User: The target is a bacterial DUF4313 domain-containing protein.

Target sequence: MKTFSIPFYKDMEFAFTTDTYAINGNTCIGIWCKEGDYIEPFANLTVNLDLPLIKNTAFIDVNNLDKRLISYLEKNGFIKCLKVTRRSGYVTYPLYRLELNKIKEYKF

Starting minibinder: MLELDPDDREGNLRDLHAFVDRYIPDPGVRAKAAAIIERHGGDLTFSFYVAMRRALKANGVPPEIRQQLARALRAMVERARSR

In silico complex, binder last:
Amino acid sequence: MKTFSIPFYKDMEFAFTTDTYAINGNTCIGIWCKEGDYIEPFANLTVNLDLPLIKNTAFIDVNNLDKRLISYLEKNGFIKCLKVTRRSGYVTYPLYRLELNKIKEYKF
Amino acid sequence: MLELDPDDREGNLRDLHAFVDRYIPDPGVRAKAAAIIERHGGDLTFSFYVAMRRALKANGVPPEIRQQLARALRAMVERARSR
């Protein structure tokens, strides 16, 4: 079990799951949290658009994530902004590189 | 124990509604949970589990009950790794 803490989420530990979206095989990253003895899904990191991607990239679900969380993950080497965006409906989604080897180390 | 099958969407709907009816005493919270279940149509996505956790926590459902959903998601992820 390898986890990380985020200063603005007190008394919580975090880890990831890595999977693929069934419809197009794009990489799917889920964020899990532990509060006390309870491990639960916390948030989607990724969103799946109708655009096949290479395995180590993903659009980030910016509308459903705390911006401080995204910044923390980038600062700590989990993800890196590629300065590319894609519009889908009412939202413009940023493309990020995923440091998959590091992400996969963190699991409950 | 809630066990869900990603290949049995109708069974998942039945089992999720049964879970809500059995473990959530407040009728208003049951209705909110049922709406999320119906919106996702029995598709067992990470987004579904996140939405359920957020709604149940916000409405005071204790973590012991929420853990049944979390365990079902983890078991499903582990089964997918072995396929």
């Amino acid at each position: 079990m390898k986890t990380f803490s985020i200063p603005f989420y007190k008394d919580m530990e975090f880890a990831f799951t890595t999977d693929t979206y069934a419809i197009n095989g794009n990489t799917c990253i889920g964020i899990w949290c532990k509060e006390g003895d309870y491990i639960e899904p916390f948030a989607n990191l990724t969103v799946n658009l109708d655009l096949p991607l290479i395995k180590n990239t993903a659009f980030i679900d910016v509308n459903n994530l705390d911006k401080r969380l995204i910044s923390y993950l980038e600062k700590n080497g989990f993800i890196k902004c590629l300065k590319v965006t894609r519009r889908s409906g009412y939202v413009t989604y940023p493309l990020y590189r995923l440091e998959l080897n590091k992400i996969k180390e963190y699991k409950f | 124990m809630l066990e869900l099958d990603p290949d049995d969407r109708e069974g998942n709907l039945r089992d999720l509604h049964a879970f809500v009816d059995r473990y959530i005493p407040d009728p208003g919270v049951r209705a909110k949970a049922a709406a999320i279940i119906e919106r996702h149509g029995g598709d067992l996505t990470f987004s579904f589990y996140v939405a359920m956790r957020r709604a149940l926590k916000a409405n005071g459902v204790p973590p012991e009950i929420r853990q049944q959903l979390a365990r079902a998601l983890r078991a499903m992820v582990e089964r997918a790794r072995s396929r």

Expert: Every structure and effect on binding here is a computer prediction, not a measurement.

User: What does the binder mutation F46W do?

Expert: F46, in helix 3, rests against the target's strand residues G30, W32, P41, A43 and N44. With tryptophan, predicted binding is reduced. The variant cannot be placed reliably on the target, so contacts offer no explanation, and the starting sequence remains the working design.

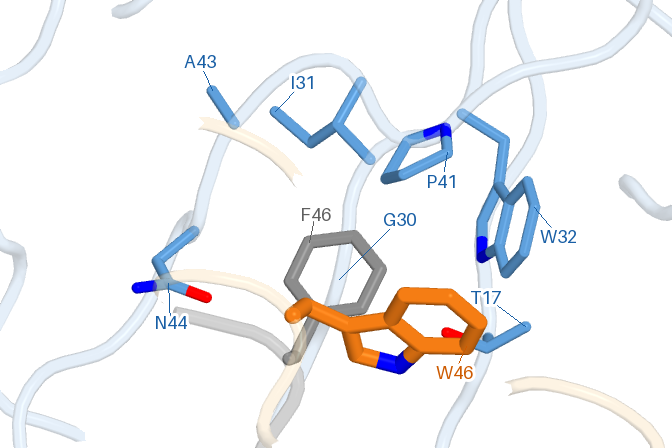
F46W overlaid on the earlier pose near target G30, W32, P41 and N44, with the old side chain gray, the new one orange and target residues blue. Here and below, any dashes link polar atoms that lie close in one sampled model; the text follows the consensus of the predictions, so the two can differ.

User: What about Y49F?

Expert: Y49, also in helix 3, lies against target P41. Predicted affinity is much higher, and Y49F enters the working design. Phenylalanine keeps the same contact, so the gain has no obvious source, though losing the hydroxyl may make the ring easier to bury.

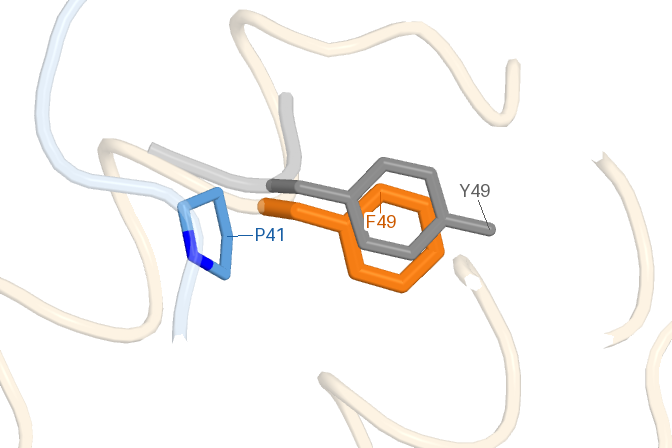
Y49F beside target P41.

User: And A70G with R74S?

Expert: In helix 4, A70 meets target E40 and R74 leans on target W32. The pair scores far below the working design. G70 only grazes target W32, I39 and P41, and S74 hardly reaches W32. Lost packing or glycine's tendency to loosen helices could be responsible.

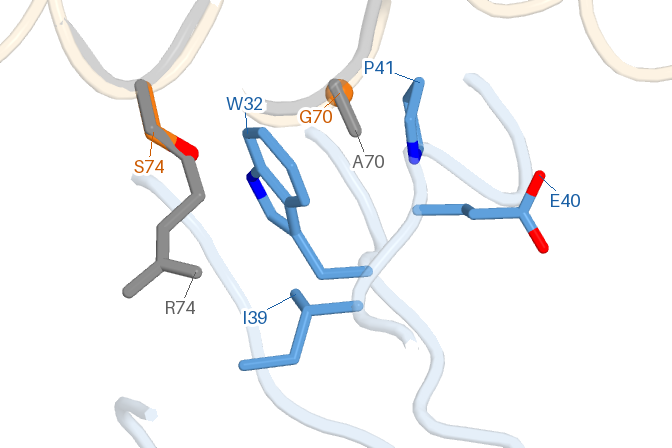
A70G and R74S with target W32, I39, E40 and P41.

User: How do F46P and L73I fare?

Expert: F46 covers target G30, W32, P41 and N44, while L73, in helix 4, shares W32 and P41. Predicted binding is sharply reduced, with no dependable bound arrangement. Proline removes the aromatic ring and may distort helix 3, but its effect cannot be separated from isoleucine's.

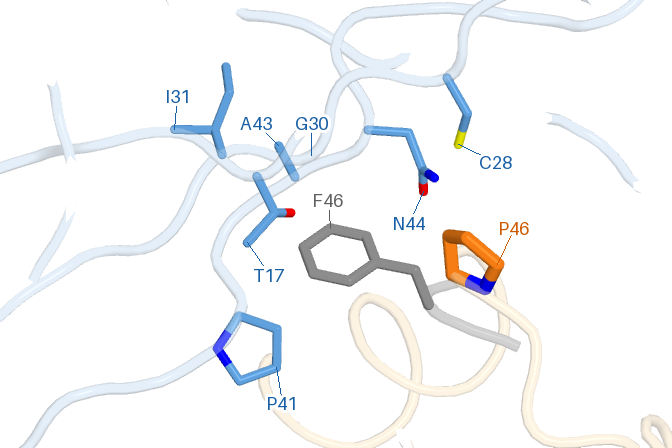
F46P superimposed on the earlier pose, near target G30, P41 and N44.

User: What happens with R53L alone?

Expert: R53, in helix 3, lies along target E40 and forms a salt bridge with it. Leucine is expected to hurt badly. It reaches target P41, but the bridge is gone, and binder R66 stops packing against E40. This acidic patch probably prefers a positively charged partner.

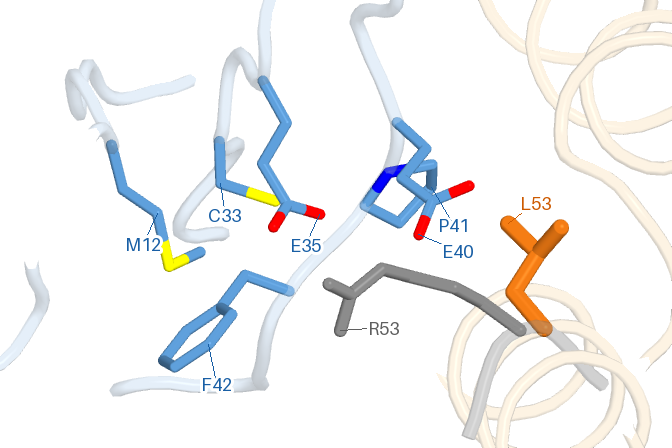
R53L among target E35, E40, P41 and F42.

User: What about K57N and L73W?

Expert: K57, in helix 3, pairs with the charge of target E35, and L73 sits against target W32 and P41. Predicted affinity is far lower. N57 makes no lasting contact, while W73 keeps W32 but loses P41. The missing salt bridge, the added bulk or both may be to blame.

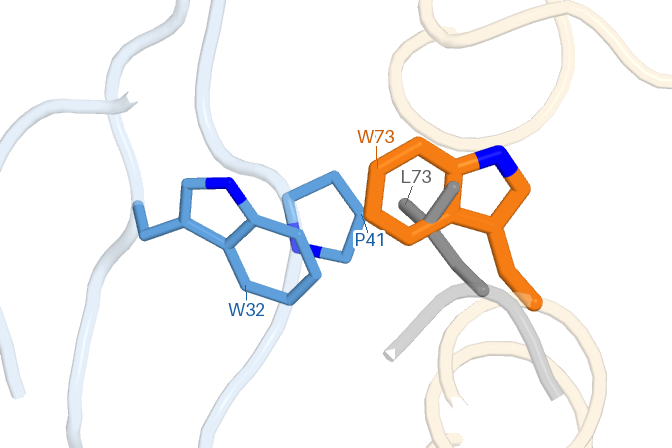
L73W beside target W32 and P41.

User: And P63V, E64L and Q67M together?

Expert: These helix 4 residues gather around target Y38, with E64 hydrogen bonding to it. The variant scores below the working design. All the replacements still touch Y38, but the hydrogen bond disappears, suggesting that greasier surroundings do not make up for a polar partner.

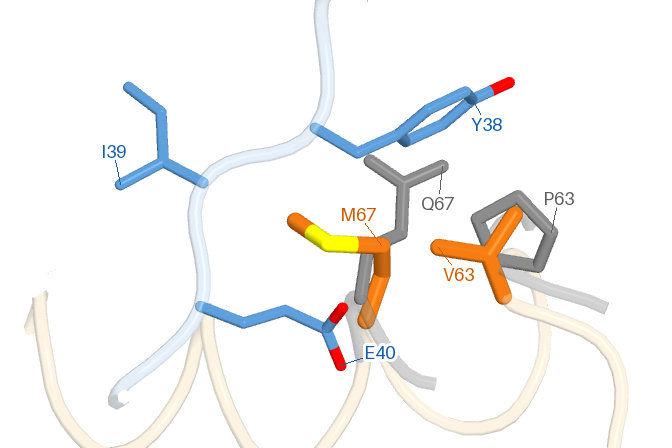
Q67M and P63V with target Y38, I39 and E40.

User: What comes of I37L, F46P and A72E?

Expert: I37 in helix 2 and A72 in helix 4 have no stable target contact, whereas F46 occupies the patch around target G30. The combination is predicted to be very harmful, and no trustworthy complex emerges. F46P is the likeliest cause, having appeared in another poor variant, though it is not isolated.

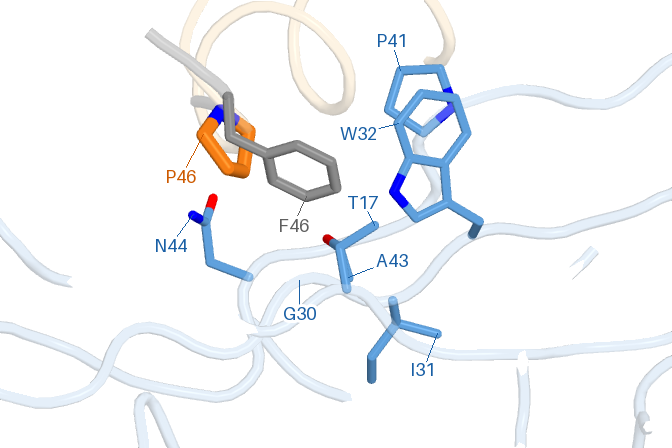
F46P overlaid on the earlier pose, near target G30, W32 and P41.

User: How about D15T and A72V?

Expert: Neither D15, in helix 1, nor A72 consistently touches the target. Predicted binding is improved, and both mutations join the working design. The new residues make no steady contact either, so the interface does not explain this. An effect on the binder's own fold is possible.

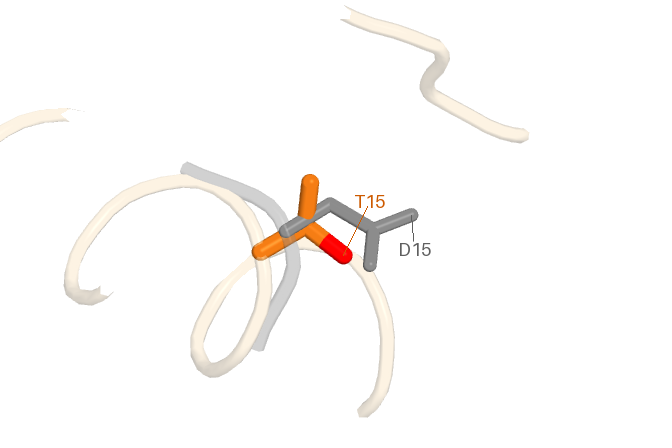
D15T, with no target residue near enough to draw.

User: What do R66W, R74I and R81M do?

Expert: R66, in helix 4, forms a salt bridge with target E40, R74 rests on target W32 and I39, and the loop residue R81 brushes target T17. Predicted affinity is much lower, and the binder's placement becomes uncertain. Removing so much positive charge, especially opposite E40, plausibly contributes.

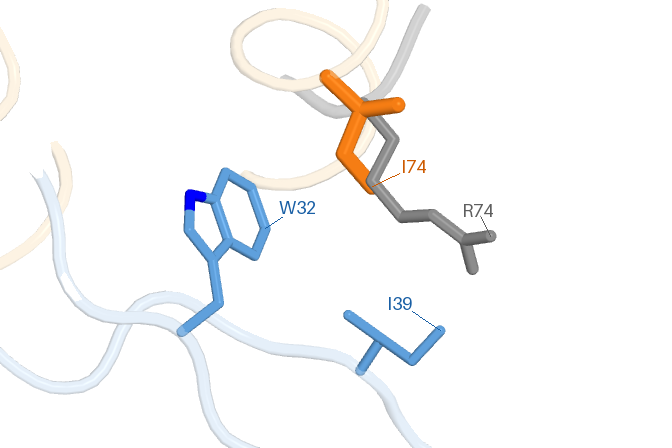
R74I beside target W32 and I39.

User: And D43E with F46W?

Expert: D43 sits in a binder loop without a regular target partner, and F46 contacts target G30, W32, P41 and N44. Predicted binding is essentially unchanged, so neither mutation is kept. W46 adds target T17 and I31, but binder S47 loses its hydrogen bond to N44 and binder R74 comes off W32. Gains and losses may cancel.

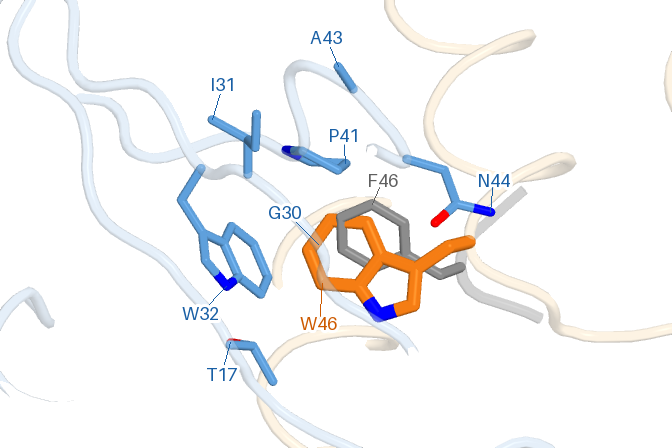
F46W with target T17, G30, I31, W32, P41 and N44.

User: What about F46W alone on this working design?

Expert: F46 starts from those same contacts. The mutation is predicted to be harmless but no help, and is not adopted. W46 adds target I31, with the same losses at binder S47 and R74. Since it scores worse in the starting design, its effect seems to depend on the surrounding sequence.

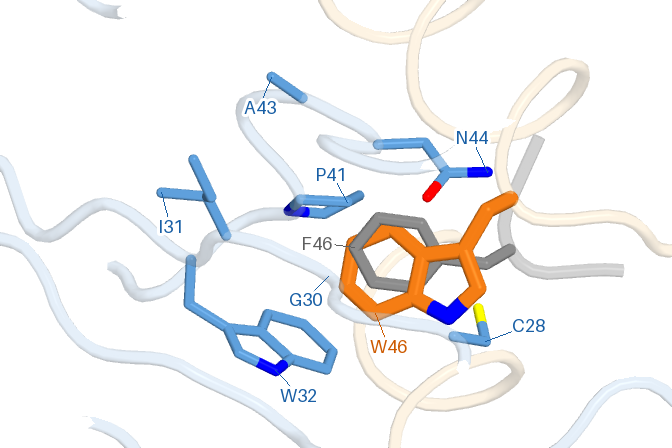
F46W with target C28, G30, I31, W32, P41 and N44.

User: How do F46I, R54F and R74Y fare?

Expert: F46 lies over the target's G30 patch, R54 in helix 3 hydrogen bonds to the backbone of target N64, and R74 contacts target W32 and I39. The variant scores far below the working design and has no convincing docked position. Isoleucine may cover the strands less well than a flat ring, but the other mutations could matter too.

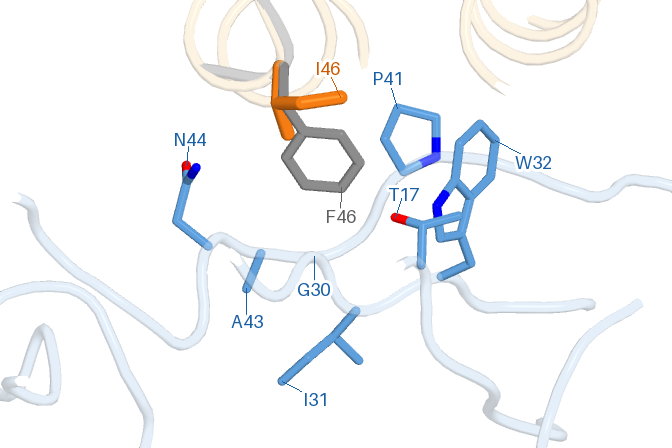
F46I superimposed on the earlier pose, near target G30, W32 and N44.

User: What about R53K, R54Y and E64W?

Expert: R53 bridges to target E40, R54 bonds to the backbone of target N64, and E64 bonds to target Y38. Together the mutations are expected to hurt. K53 still touches E40 and bonds to the backbone of target P41, but lacks the salt bridge. Y54 packs against target F42 and bonds to its backbone, while W64 scarcely meets Y38. The new interactions apparently do not repay the lost ones.

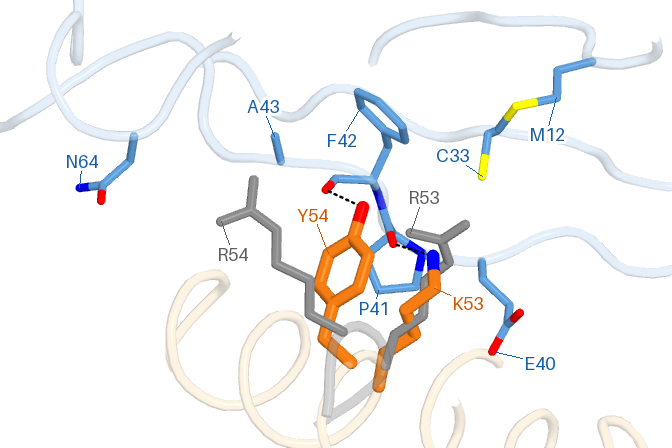
R53K and R54Y with target E40, P41, F42 and N64.

User: And F49L, E64D and L73Y?

Expert: F49 now only skims target P41, E64 hydrogen bonds to target Y38, and L73 contacts target W32 and P41. Predicted binding is greatly reduced. L49 settles against P41, the shorter D64 touches Y38 without the bond, and Y73 retains only W32. Tryptophan at binder position 73 also loses P41, hinting that large aromatics fit poorly there, though neither is tested alone.

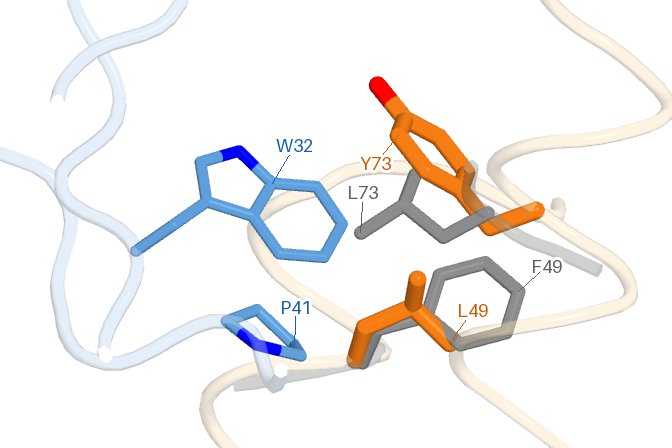
L73Y and F49L beside target W32 and P41.

User: What does D43E do by itself?

Expert: D43 has no persistent contact with the target. Predicted affinity is about the same, and the working design stays as it is. Glutamate finds no partner either, as seems reasonable for a small change that preserves charge.

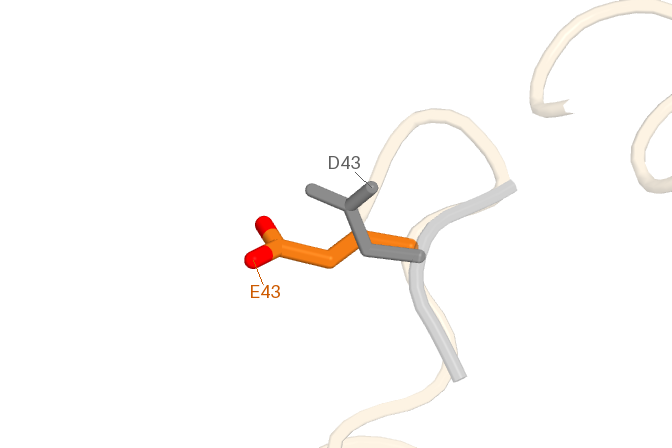
D43E, with no target residue within drawing range.

User: What about F46G?

Expert: The F46 ring spans target G30, W32, P41 and N44. Glycine is predicted to be severely harmful, leaving no reliable binding pose. This single mutation ties the loss to position 46, probably through lost packing and perhaps a more flexible helix.

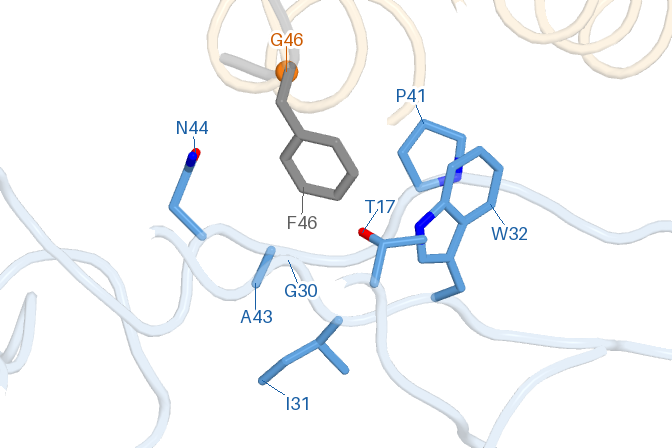
F46G overlaid on the earlier pose, near target G30, W32, P41 and N44.

User: How about E3T, F46W and M76Q?

Expert: E3, in a loop, and M76, in helix 4, lack steady target contacts, while F46 sits on its usual patch. The variant scores above the working design and replaces it. W46 adds target C28 and A43, and Q76 lightly touches target D19. Binder V77 meets target T17 and D19, and the backbone of binder A80 bonds to target T20. Meanwhile, binder S47 and R54 lose their hydrogen bonds, and V50 leaves target P41. The wider footprint may explain the gain, but no single mutation can take the credit.

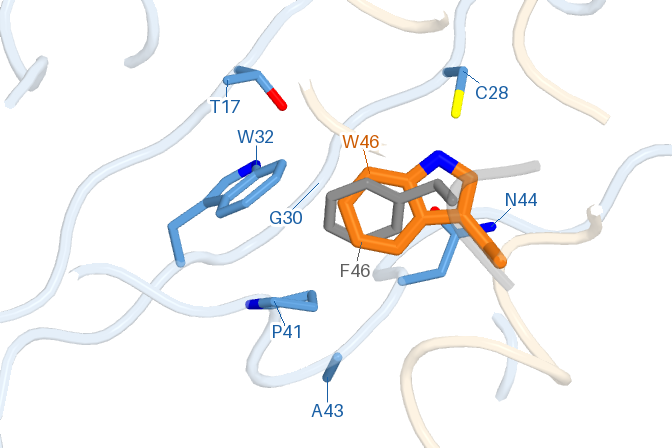
F46W with target T17, C28, G30, W32, P41, A43 and N44.

User: What do A70T, R74Y and R83A do?

Expert: A70 sits just within reach of target W32, I39, E40 and P41, R74 leans on W32, and the terminal R83 grazes target Y21. Predicted affinity is far lower. T70 hydrogen bonds to E40 and touches P41, Y74 meets W32 and P41, and A83 has no stable partner. However, binder W46 loses target C28, R53 loses a salt bridge to target E35, and A80 loses its bond to target T20. The local gains may come at the cost of shifting the wider interface.

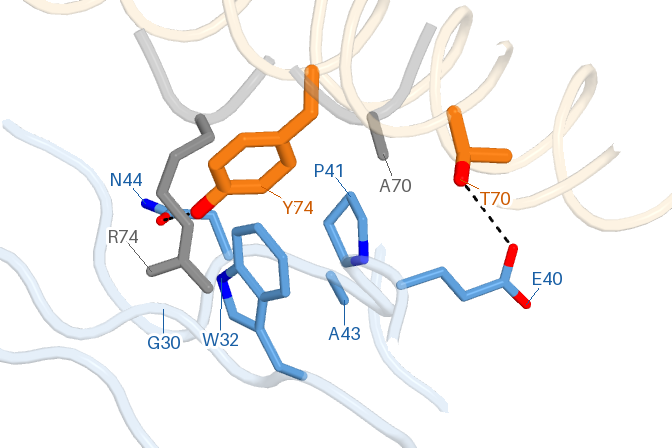
R74Y and A70T near target W32, E40 and P41, with the old binder overlaid on the new pose.

User: Which design is best overall?

Expert: The one carrying E3T, D15T, F46W, Y49F, A72V and M76Q. It scores far above the start, and its interface is predicted with confidence.

Final sequence: MLTLDPDDREGNLRTLHAFVDRYIPDPGVRAKAAAIIERHGGDLTWSFFVAMRRALKANGVPPEIRQQLARVLRAQVERARSR

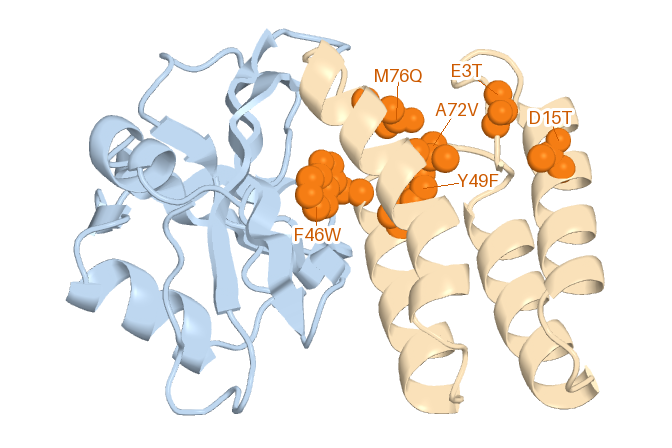
The final complex, with the target pale blue, the binder pale orange and side chains that differ from the start as orange spheres.

User: What does this target want from a binder?

Expert: The predictions favor helices 3 and 4 lying across the target's strands, with an aromatic ring at binder position 46 over target G30, W32, P41 and N44. Phenylalanine serves, and tryptophan comes out ahead only alongside E3T and M76Q. Phenylalanine is strongly preferred to tyrosine at binder position 49, and leucine at 73 reaches both W32 and P41.

Beside that hydrophobic center, the predictions favor positive charge facing target E35 and E40. The case is clearest for binder R53, while support for K57 and R66 comes from combined mutations. The best design also keeps binder E64 hydrogen bonded to target Y38 and R74 against target W32, while V77 and the loop from A80 to S82 reach target T17 and D19 to A22.

The predictions argue against glycine at binder position 46 and leucine at 53. Less directly, they disfavor proline or isoleucine at 46, large aromatics at 73, replacing R74, and giving up the hydrogen bond to target Y38.